# Reading an antibody interface on a DUF982 domain

A glutamate on a helix of the target draws much of one antibody loop towards it. Around that acid lie greasy side chains and several arginines, so a binder here has to satisfy charge and hydrophobic surface together. The target is a DUF982 domain-containing protein from Xanthobacter, and the binder is an antibody Fv, made of a VH and a VL domain. The structures are computed models, and each change's effect on binding is likewise a computed prediction that no experiment has confirmed.

Target sequence: MQIHDLSPLQVTRDGTVIVLRSMAEAADFLRSLPMARHAGMLIEVMEAADAPELKRRAWQAFATFATAMRIPVRPAVV

Starting design: VH: EVQLVESGGNLVQPGGSLRLSCEVSGFTTGLGPMSWVRQAPGQGLEWLSIITLRGKTYYAESVKDRFTISRPDSKNTLYLQMNSLRAEDTGTYFCARDDIENPNAFGVWGQGTTVTVSS VL: DIQMTQSPSSLSASVGDRVTITCQASQDVYLFLNWYQQKPGKAPKLLIYGADKLQTGVSSKFSGSGSGTHFTLTISSLQPEDIATYYCQQDFSNPVSFGGGTKVEIK

Structure prediction before any mutation:
């Protein structure tokens, strides 16, 4: 049984709110950043996570990284 | 639950070579970047090298071209090949890795292995 | 390369004192600043990551603050088990770098 639903995250970039619902969307978001190369190791982990526990941990790691880059991040649908 | 154990530290002469090993065990053994960090006696911590999950490597300028980090896919072992050793390479060598949940930090460390470079 | 300057290099304080250690980066590291505790003969232990986030299993007596180029680690009530050397470390840019350390002792 696969876990497909991660708790969606909302990020704000240049005043625009973007809702991220999947690991692929979050990785694409990181690739779109001017400093995307600082995210390279995180993207590798996010794309390699293939078990529910690893996906949950990688999802948290994404939120932590975004916060560290001063990108507003919060749970969506709040 | 990830555990790291270094080995291979020894006494060597200047100009010599040495290979350090770090045995990795635990749930996320093959997942995430891994680094070598050293500490000279009585001194602070110095990052040396990192290898990413997909095998990209980076080195501190002080060891570039002399040290090589590697992680063969078929083993849960991280290596540091050290060539052209110098007296200033003396110290304790730690392997360390980022925890998945805090990938910006070294959340797991080995106990260290001691390298002494002297005549 | 980003230099991390840590101060003081050593300090002595009484049991129960509030202790503050500072760390300065030579350029903006955003919130990519971590704090480690190292006891003699032991490997470093991560205390704080992302400038102010407490690592799982670490006492809430430790707290971090700051952003950009100036960061602090605070020990709210110093106890004998807190005798150690504390290091800051940036991981914004390779090569990552550590501060020179702050040795904390009890008077």
């Amino acid at each position: 049984m696969q876990i497909h639903d991660l708790s969606p995250l909302q990020v704000t970039r240049d005043g625009t709110v973007i809702v991220l619902r999947s690991m692929a969307e979050a990785a694409d978001f990181l690739r779109s950043l001017p400093m995307a190369r600082h995210a390279g190791m995180l993207i590798e982990v996010m794309e390699a996570a293939d078990a529910p526990e690893l996906k949950r941990r990688a999802w948290q790691a994404f939120a932590t990284f975004a916060t560290a880059m001063r990108i507003p991040v919060r749970p969506a649908v709040v | 639950e990830v555990q790291l154990v270094e080995s291979g530290g020894n006494l060597v002469q200047p100009g010599g070579s040495l290979r350090l090993s770090c045995e990795v065990s635990g749930f996320t053994t093959g997942l995430g970047p891994m680094s070598w960090v050293r500490q000279a006696p009585g001194q602070g911590l110095e990052w040396l090298s990192i290898i990413t999950l997909r095998g990209k490597t980076y080195y501190a300028e002080s060891v570039k071209d002399r040290f090589t980090i590697s992680r063969p896919d078929s083993k849960n072992t991280l290596y540091l090949q050290m060539n052209s050793l110098r007296a200033e390479d003396t110290g304790t060598y730690f392997c360390a890795r980022d925890d998945i949940e805090n990938p910006n930090a070294f959340g797991v460390w080995g106990q260290g292995t001691t390298v002494t470079v002297s005549s | 390369d980003i230099q991390m300057t840590q101060s003081p290099s050593s300090l002595s304080a009484s049991v129960g004192d509030r202790v503050t250690i500072t760390c300065q980066a030579s350029q903006d590291v955003y919130l990519f600043l971590n704090w480690y505790q190292q006891k003699p003969g032991k490997a470093p232990k991560l205390l704080i990551y992302g400038a102010d986030k407490l690592q799982t299993g670490v006492s809430s007596k430790f707290s971090g603050s700051g952003s950009g180029t100036h960061f602090t680690l605070t020990i709210s009530s110093l106890q004998p088990e807190d005798i150690a050397t504390y290091y800051c470390q940036q991981d914004f840019s390779n090569p990552v770098s550590f501060g020179g350390g702050t040795k904390v002792e009890i008077k």

Residues are numbered sequentially along each chain. The glutamate is the target's Glu44. In the starting model, VH Thr52, Leu53 and Arg54, all in CDR-H2, hydrogen-bond to it, and Arg54 also forms a salt bridge with the target's Glu47. CDR-H3 faces the target's Arg56 and Arg57, while CDR-L1 lies along the target's Phe65, Ala68, Met69 and Arg70. The starting design is the first incumbent.

## The heavy chain over Met41, Arg56 and Arg57

Problem: Does VH Pro33Ala + VH Glu101Met, in CDR-H1 and CDR-H3, compromise recognition of the target?

Solution: No, predicted recognition is about the same, and the starting design stays the incumbent. Pro33 rests against the target's Met41, which Ala33 hardly reaches. Glu101 pairs with the target's Arg56 and lies against Arg57; Met101 gives up the charge pair and touches Val45, Arg57 and Ala58. The whole pose shifts, and VH Asp98 gains a salt bridge with the target's Arg37. Perhaps the new contacts offset the lost ones.

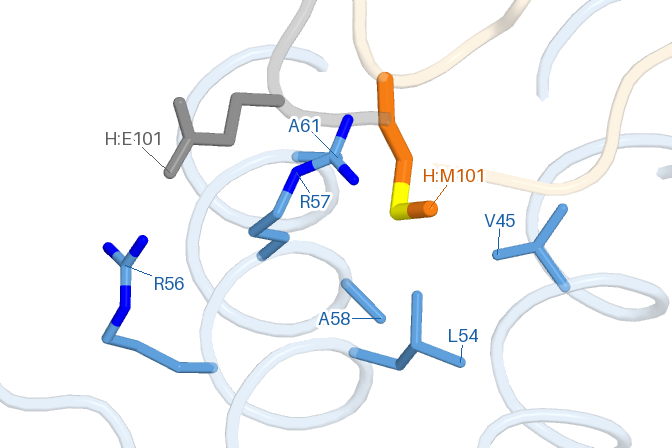
VH Glu101Met near the target's Val45, Arg56, Arg57 and Ala58, with the old side chain in gray, the new one in orange and the target's residues in blue. Here and below, any dashes link polar atoms that lie close in one sampled model; the text follows the consensus of the predictions, so the two can differ.

Problem: How does VH Thr52Ser + VH Ile100Pro + VH Asn104Phe, one change in CDR-H2 and two in CDR-H3, alter the way the binder recognises the target?

Solution: Predicted recognition improves, and this variant becomes the incumbent. Ser52 keeps both the contact with the target's Met41 and the hydrogen bond to Glu44, and Pro100 still lies against Arg57. The clearest difference is at 104, where Asn makes only a faint contact with the target's Phe65 and Phe touches both Leu42 and Phe65. A large aromatic plausibly suits that greasy patch better, though the three changes are not separated.

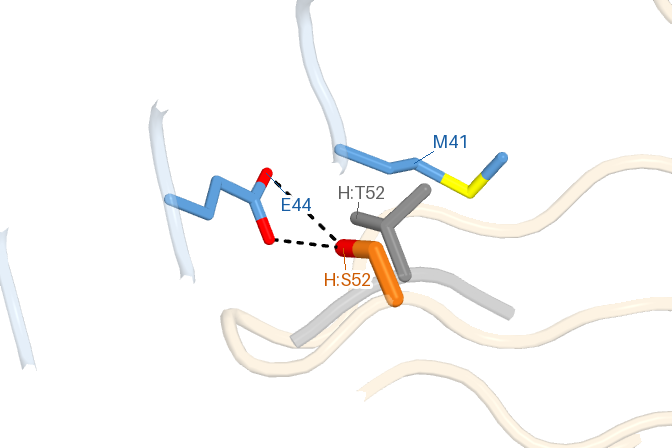
VH Thr52Ser beside the target's Met41 and Glu44.

## CDR-L1 along Met69 and Arg70

Problem: Would swapping the incumbent for the VH Pro33Lys + VH Pro103Ala + VL Tyr30Glu variant improve our hit against the target?

Solution: No, it is predicted to be a large setback, and the incumbent stays. VL Tyr30 covers the target's Met69 and Arg70; Glu30 keeps only Arg70. Ala103 loses the contact Pro103 makes with the target's Ala61, while Lys33 still touches Met41. Elsewhere, VH Arg54 loses its salt bridge with Glu47. One likely factor is that smaller or charged side chains cover greasy surface less well, but the blame can't be divided among the three.

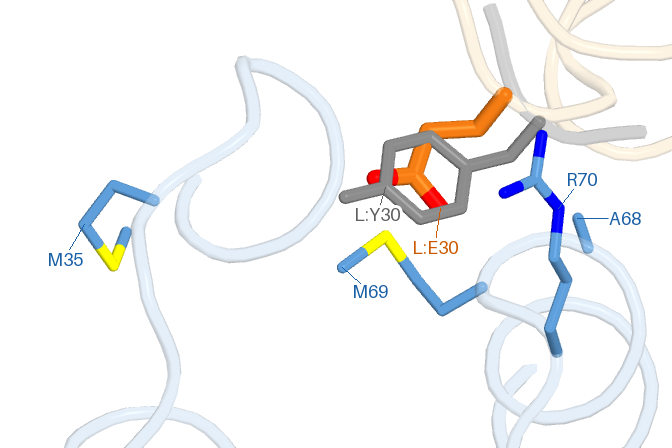
VL Tyr30Glu near the target's Met35, Ala68, Met69 and Arg70.

Problem: Does VH Phe27Gln + VH Arg54Tyr + VL Tyr30Arg compromise recognition of the target?

Solution: No, predicted recognition is roughly unchanged, and the incumbent stays. Gln27 loses the contact Phe27 makes with the target's Arg57. Tyr54 gives up the salt bridge with Glu47, yet its backbone still hydrogen-bonds to Glu44 and its side chain reaches Ala48. VL Arg30 touches Met69 and Arg70 just as Tyr30 does. Perhaps the bulk of Tyr54 makes up for the missing charge.

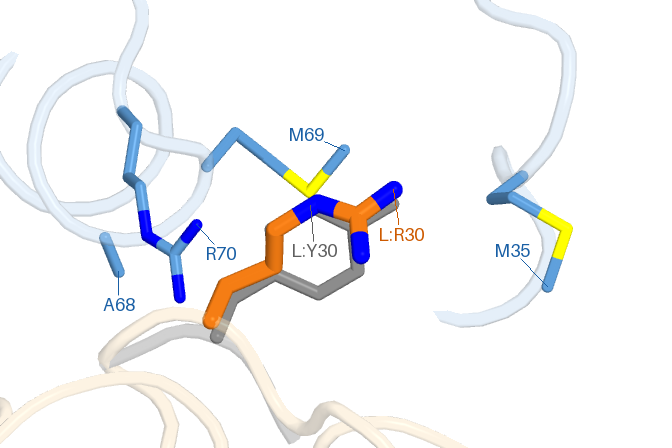
VL Tyr30Arg near the target's Met35, Ala68, Met69 and Arg70.

Problem: How does VL Leu31Val + VL Phe32Trp, side by side in CDR-L1, alter the way the binder recognises the target?

Solution: Recognition is predicted to worsen greatly, so the incumbent stays. In the incumbent, Leu31 lies against the target's Ala68 and shares a backbone-to-backbone hydrogen bond with it, while Phe32 touches Phe65, Ala68 and Met69. The variant has no reliable modelled placement, so there are no new contacts to compare. The changed sizes of both side chains may disturb a close fit, but the pair is not separated.

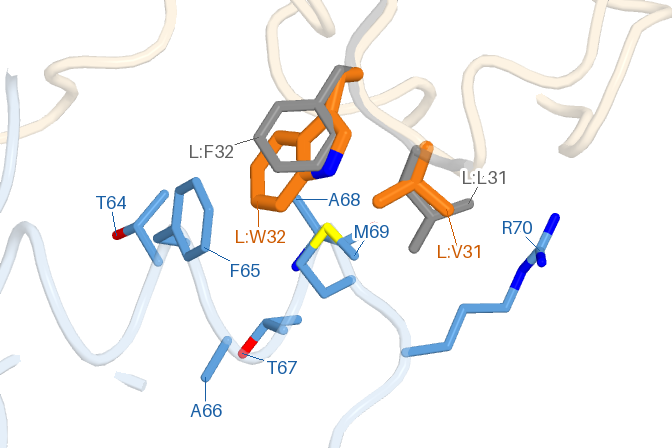
VL Phe32Trp and VL Leu31Val, laid onto the earlier design's pose, near the target's Phe65, Ala68 and Met69.

## CDR-H2 at Glu44, with CDR-H3 alongside

Problem: Would swapping the incumbent for the VH Leu53Tyr + VL Phe32Gln + VL Phe92Asp variant improve our hit against the target?

Solution: No, a large setback is predicted, and the incumbent stays. Leu53 touches the target's Glu44 and Val45, and its backbone hydrogen-bonds to Glu44. VL Phe32 covers Phe65, Ala68 and Met69, and VL Phe92, in CDR-L3, covers His38 and Met69. The variant's pose is too uncertain to read. Putting polar Gln and charged Asp where two aromatics meet greasy surface is a plausible cause, with the share due to Tyr53 unknown.

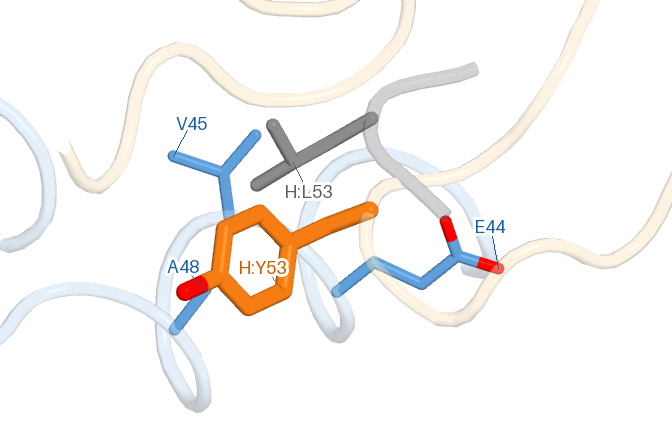
VH Leu53Tyr near the target's Glu44, Val45 and Ala48.

Problem: Does VH Leu31Lys + VH Pro103Leu compromise recognition of the target?

Solution: No, predicted recognition is about the same, and the incumbent stays. Leu31 touches the target's Leu54, and Lys31 holds no steady contact. Pro103 sits on Ala61, whereas Leu103 reaches Thr64, Phe65 and Ala68 and gains a backbone hydrogen bond to His38. The pose shifts, and VH Glu101 trades its salt bridge with Arg56 for one with Arg57. The larger greasy side chain at 103 may balance the loss at 31.

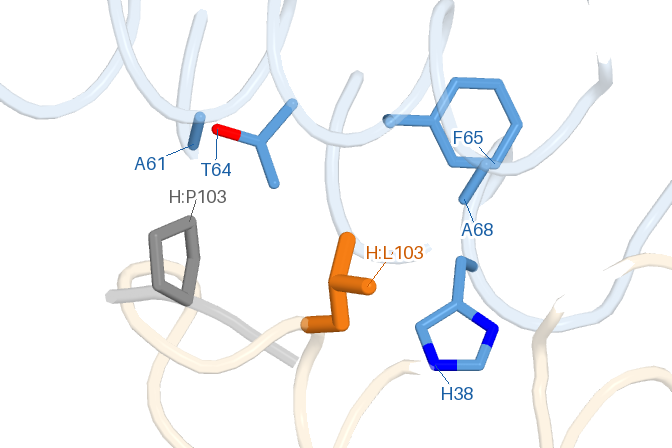
VH Pro103Leu near the target's His38, Ala61, Thr64, Phe65 and Ala68.

Problem: How does VH Arg54Ser + VH Lys56Met + VH Glu101Tyr alter the way the binder recognises the target?

Solution: Recognition is predicted to worsen, and the incumbent stays. Ser54 still hydrogen-bonds to the target's Glu44 but no longer pairs with Glu47. Position 56 makes only slight contact with Glu44 before and after. Tyr101 touches Arg57 but loses the salt bridge with Arg56, although it also removes a negative charge from near the target's Glu53. Losing two charge pairs together is a reasonable explanation, though not an isolated one.

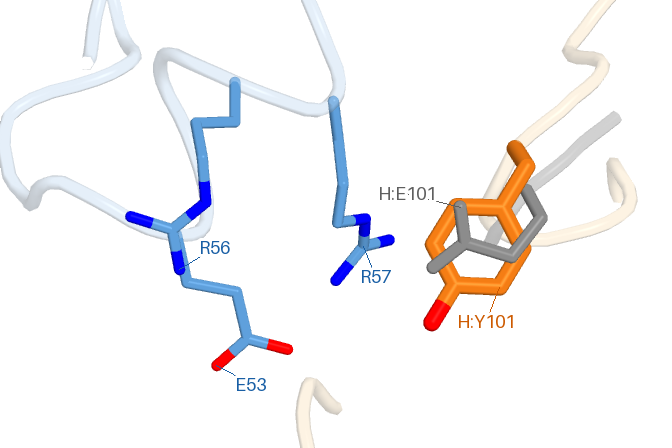
VH Glu101Tyr near the target's Glu53, Arg56 and Arg57.

Problem: Would swapping the incumbent for the VH Leu53Phe + VH Arg54Asn variant improve our hit against the target?

Solution: No, it is predicted to be a large setback, and the incumbent stays. Phe53 still touches the target's Glu44 and Val45 but loses the backbone hydrogen bond to Glu44. Asn54 keeps contact with Glu44, without the salt bridge to Glu47. Around them, VH Ser52 loses its hydrogen bond to Glu44 and VH Ile50 its contact with Met41. Uncharged Asn cannot replace Arg's charge pair, which probably contributes alongside the change at 53.

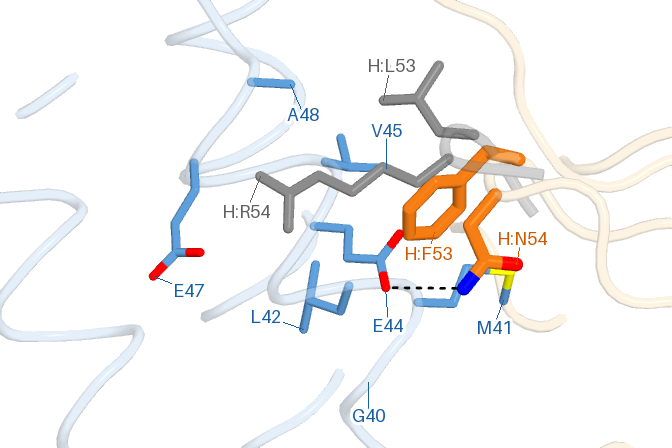
VH Leu53Phe and VH Arg54Asn near the target's Met41, Glu44, Val45, Glu47 and Ala48.

## Arg54 and its partners in both chains

Problem: Does VH Arg54Gly + VL Leu31Ile compromise recognition of the target?

Solution: Yes, recognition is predicted to be badly compromised, and the incumbent stays. Arg54 reaches the target's Glu44 and Glu47, and VL Leu31 holds Ala68. The variant's placement can't be trusted, so its contacts say nothing. Gly has no side chain with which to pair with Glu47, a likely part of the loss; whether Ile31 adds to it is unresolved.

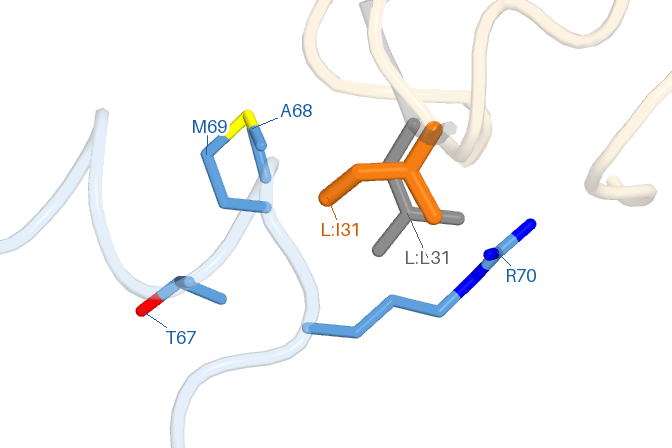
VL Leu31Ile, laid onto the earlier design's pose, near the target's Thr67, Ala68, Met69 and Arg70.

Problem: How does VH Pro33Val + VL Phe92Tyr alter the way the binder recognises the target?

Solution: Recognition is predicted to worsen, and the incumbent stays. The direct contacts barely change: Val33 still touches the target's Met41, and Tyr92 still covers His38 and Met69. The losses lie elsewhere, as VH Glu101 drops its salt bridge with Arg56 and VH Pro100 leaves Arg57. The contacts don't show which change causes this.

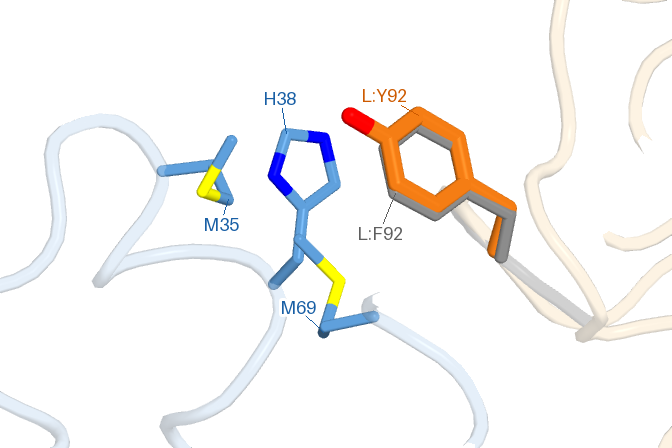
VL Phe92Tyr near the target's Met35, His38 and Met69.

Problem: Would swapping the incumbent for the VH Leu31Ser + VH Leu53Asn variant improve our hit against the target?

Solution: No, a large setback is predicted, and the incumbent stays. Ser31 loses the target's Leu54. Asn53 makes only glancing contact with Glu44, Val45 and Ala48, and the backbone hydrogen bond to Glu44 is gone. Both changes replace a greasy side chain with a smaller polar one, which probably weakens the hold on Leu54 and Val45.

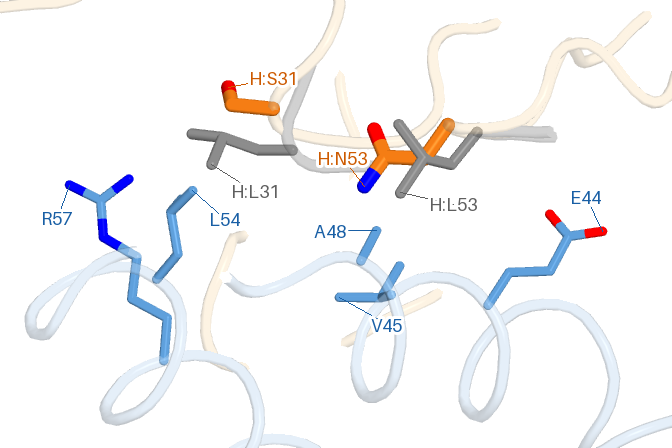
VH Leu53Asn and VH Leu31Ser near the target's Glu44, Val45, Ala48 and Leu54.

Problem: Does VH Arg54Lys + VL Phe92Tyr compromise recognition of the target?

Solution: No, predicted recognition is about the same, and the incumbent stays. Lys54 keeps its contact with the target's Glu44 and the backbone hydrogen bond to it, though the model no longer shows a salt bridge with Glu47. Tyr92 covers His38 and Met69 as Phe92 does. Lys retains the positive charge beside two acids, which may be why little is lost.

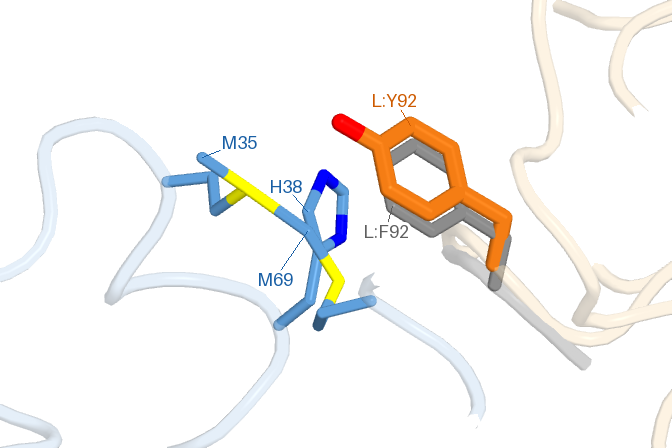
VL Phe92Tyr near the target's Met35, His38 and Met69, in the variant that also carries VH Arg54Lys.

Problem: How does VH Phe27Ser + VH Arg54Gln + VL Tyr30Asp alter the way the binder recognises the target?

Solution: Recognition is predicted to worsen greatly, and the incumbent stays. Phe27 touches the target's Arg57, Arg54 pairs with Glu47, and VL Tyr30 covers Met69 and Arg70. No dependable pose emerges for the variant, so the replacements can't be followed. Gln lacks the positive charge that pairs with Glu47, one probable factor among three changes.

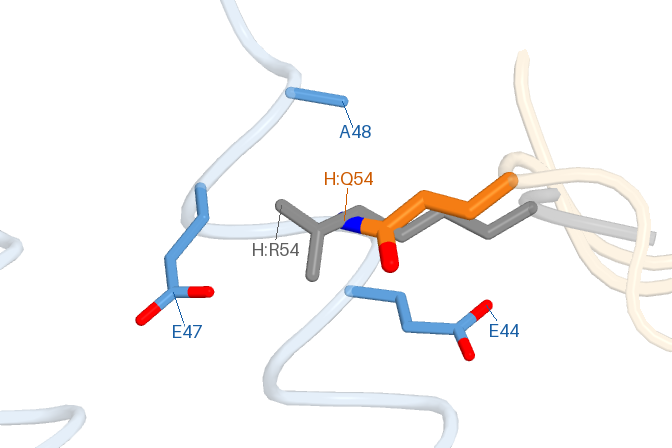
VH Arg54Gln near the target's Glu44, Glu47 and Ala48.

## From CDR-H1 across to CDR-L3

Problem: Would swapping the incumbent for the VH Phe27Tyr + VL Phe92Met + VL Ser93Leu variant improve our hit against the target?

Solution: No, it is predicted to be a lateral change, and the incumbent stays. Tyr27 keeps the contact with the target's Arg57 and adds a hydrogen bond. Met92 only grazes Met35 and His38, but Leu93 now covers His38, which Ser93 scarcely meets. The greasy contact seems to pass from one CDR-L3 residue to its neighbour.

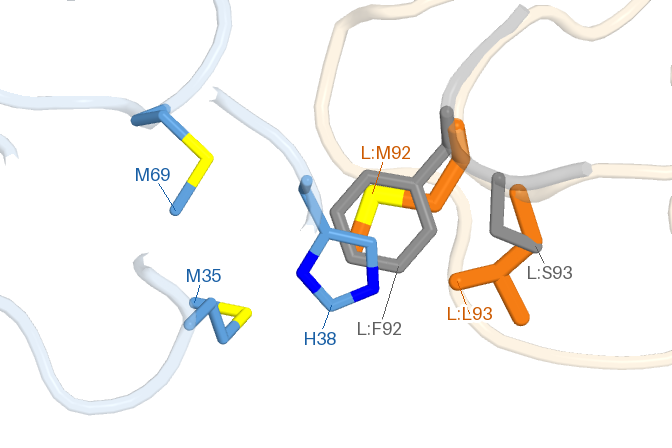
VL Phe92Met and VL Ser93Leu near the target's Met35, His38 and Met69.

Problem: Does VH Phe27Tyr + VH Ser52Gln + VH Glu101Leu compromise recognition of the target?

Solution: Yes, recognition is predicted to be compromised, and the incumbent stays. Tyr27 finds no lasting contact this time. Gln52 keeps the target's Met41 and the hydrogen bond to Glu44. Leu101 touches Val45, Arg57 and Ala58 but cannot pair with Arg56. The pose shifts, costing the backbone hydrogen bond from VH Arg54 to Glu44. The lost charge at 101 may matter, but it comes with two other changes.

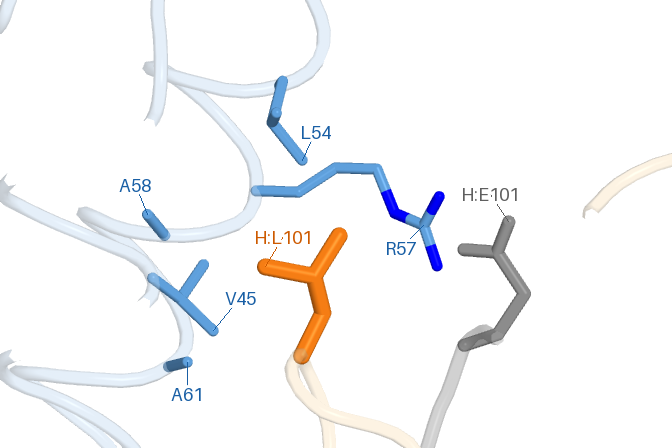
VH Glu101Leu, with the old binder laid onto the new pose, near the target's Val45, Leu54, Arg57 and Ala58.

Problem: How does VH Ser52Asn + VL Tyr30Ile + VL Phe32Leu alter the way the binder recognises the target?

Solution: Recognition is predicted to worsen greatly, and the incumbent stays. Ser52 serves the target's Met41 and Glu44, while VL Tyr30 and Phe32 together cover Phe65, Ala68, Met69 and Arg70. The model gives no trustworthy pose for the replacements. Two aromatics disappear from CDR-L1 at once, which may leave that surface poorly covered.

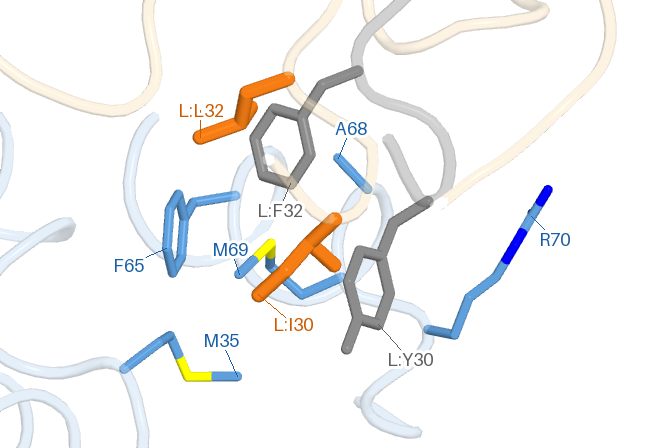
VL Phe32Leu and VL Tyr30Ile near the target's Phe65, Ala68, Met69 and Arg70.

Problem: Would swapping the incumbent for the VH Tyr58Trp + VL Asn94Asp variant improve our hit against the target?

Solution: Yes, an improvement is predicted, and this variant becomes the incumbent. Tyr58, in CDR-H2, has no steady contact, whereas Trp58 covers the target's Arg37 and Met41. VL Asn94 just grazes Met41, while Asp94 forms a salt bridge with Arg37. A large aromatic and a negative charge now meet the same arginine, a plausible reason for the gain, though the two changes are not separated.

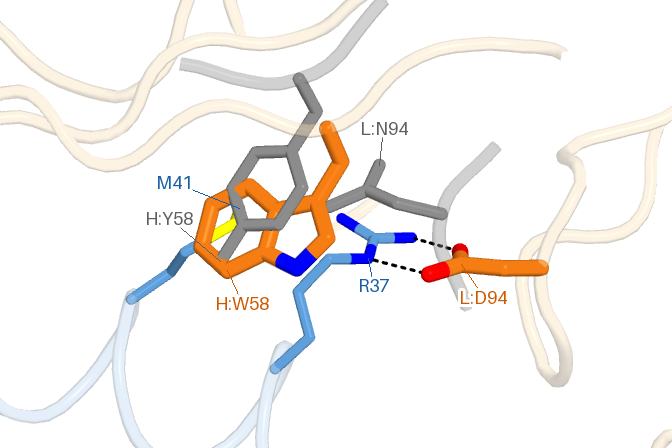
VH Tyr58Trp and VL Asn94Asp near the target's Arg37 and Met41.

That last variant is the overall best. It carries VH Thr52Ser, Tyr58Trp, Ile100Pro and Asn104Phe with VL Asn94Asp, and is predicted to bind far better than the starting design.

Final design: VH: EVQLVESGGNLVQPGGSLRLSCEVSGFTTGLGPMSWVRQAPGQGLEWLSIISLRGKTWYAESVKDRFTISRPDSKNTLYLQMNSLRAEDTGTYFCARDDPENPFAFGVWGQGTTVTVSS VL: DIQMTQSPSSLSASVGDRVTITCQASQDVYLFLNWYQQKPGKAPKLLIYGADKLQTGVSSKFSGSGSGTHFTLTISSLQPEDIATYYCQQDFSDPVSFGGGTKVEIK

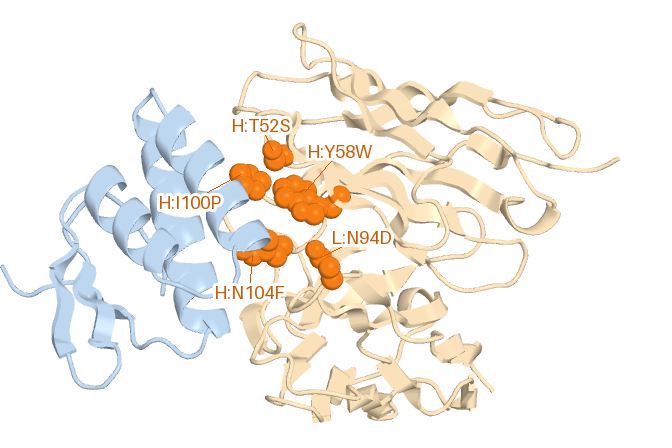
The whole final complex, with the target in pale blue, the binder in pale orange and the side chains that differ from the start as orange spheres.

## What this target wants from a binder

The predictions favor a CDR-H2 that holds the target's Glu44 and Glu47. At VH 54, Arg serves well, and Lys or Tyr is tolerated in company; every variant with Ser, Asn, Gly or Gln there falls. At VH 53, keep Leu, since Tyr, Phe and Asn all appear in large setbacks. At VH 52, small Ser sits in the best design, while variants with Gln or Asn do worse.

The target's Arg37 favors an acid at VL 94 and a broad aromatic at VH 58. Glu at VH 101 suits Arg56, though Met is tolerated in one variant. Phe at VH 104 suits the greasy ground near Phe65.

In CDR-L1, keep Leu31 and Phe32, as every variant that changes either one falls far. At VL 30, Tyr works and Arg is tolerated; avoid Glu and Asp, and be wary of Ile. At VL 92, Tyr and Met can be accommodated, whereas Asp appears only in a large setback.

Most of these lessons come from changes made together, so they are leanings rather than rules. The safest reading is to match the target's charges with opposite ones, cover its greasy patches with side chains that fit, and leave the CDR-H2 and CDR-L1 anchors alone.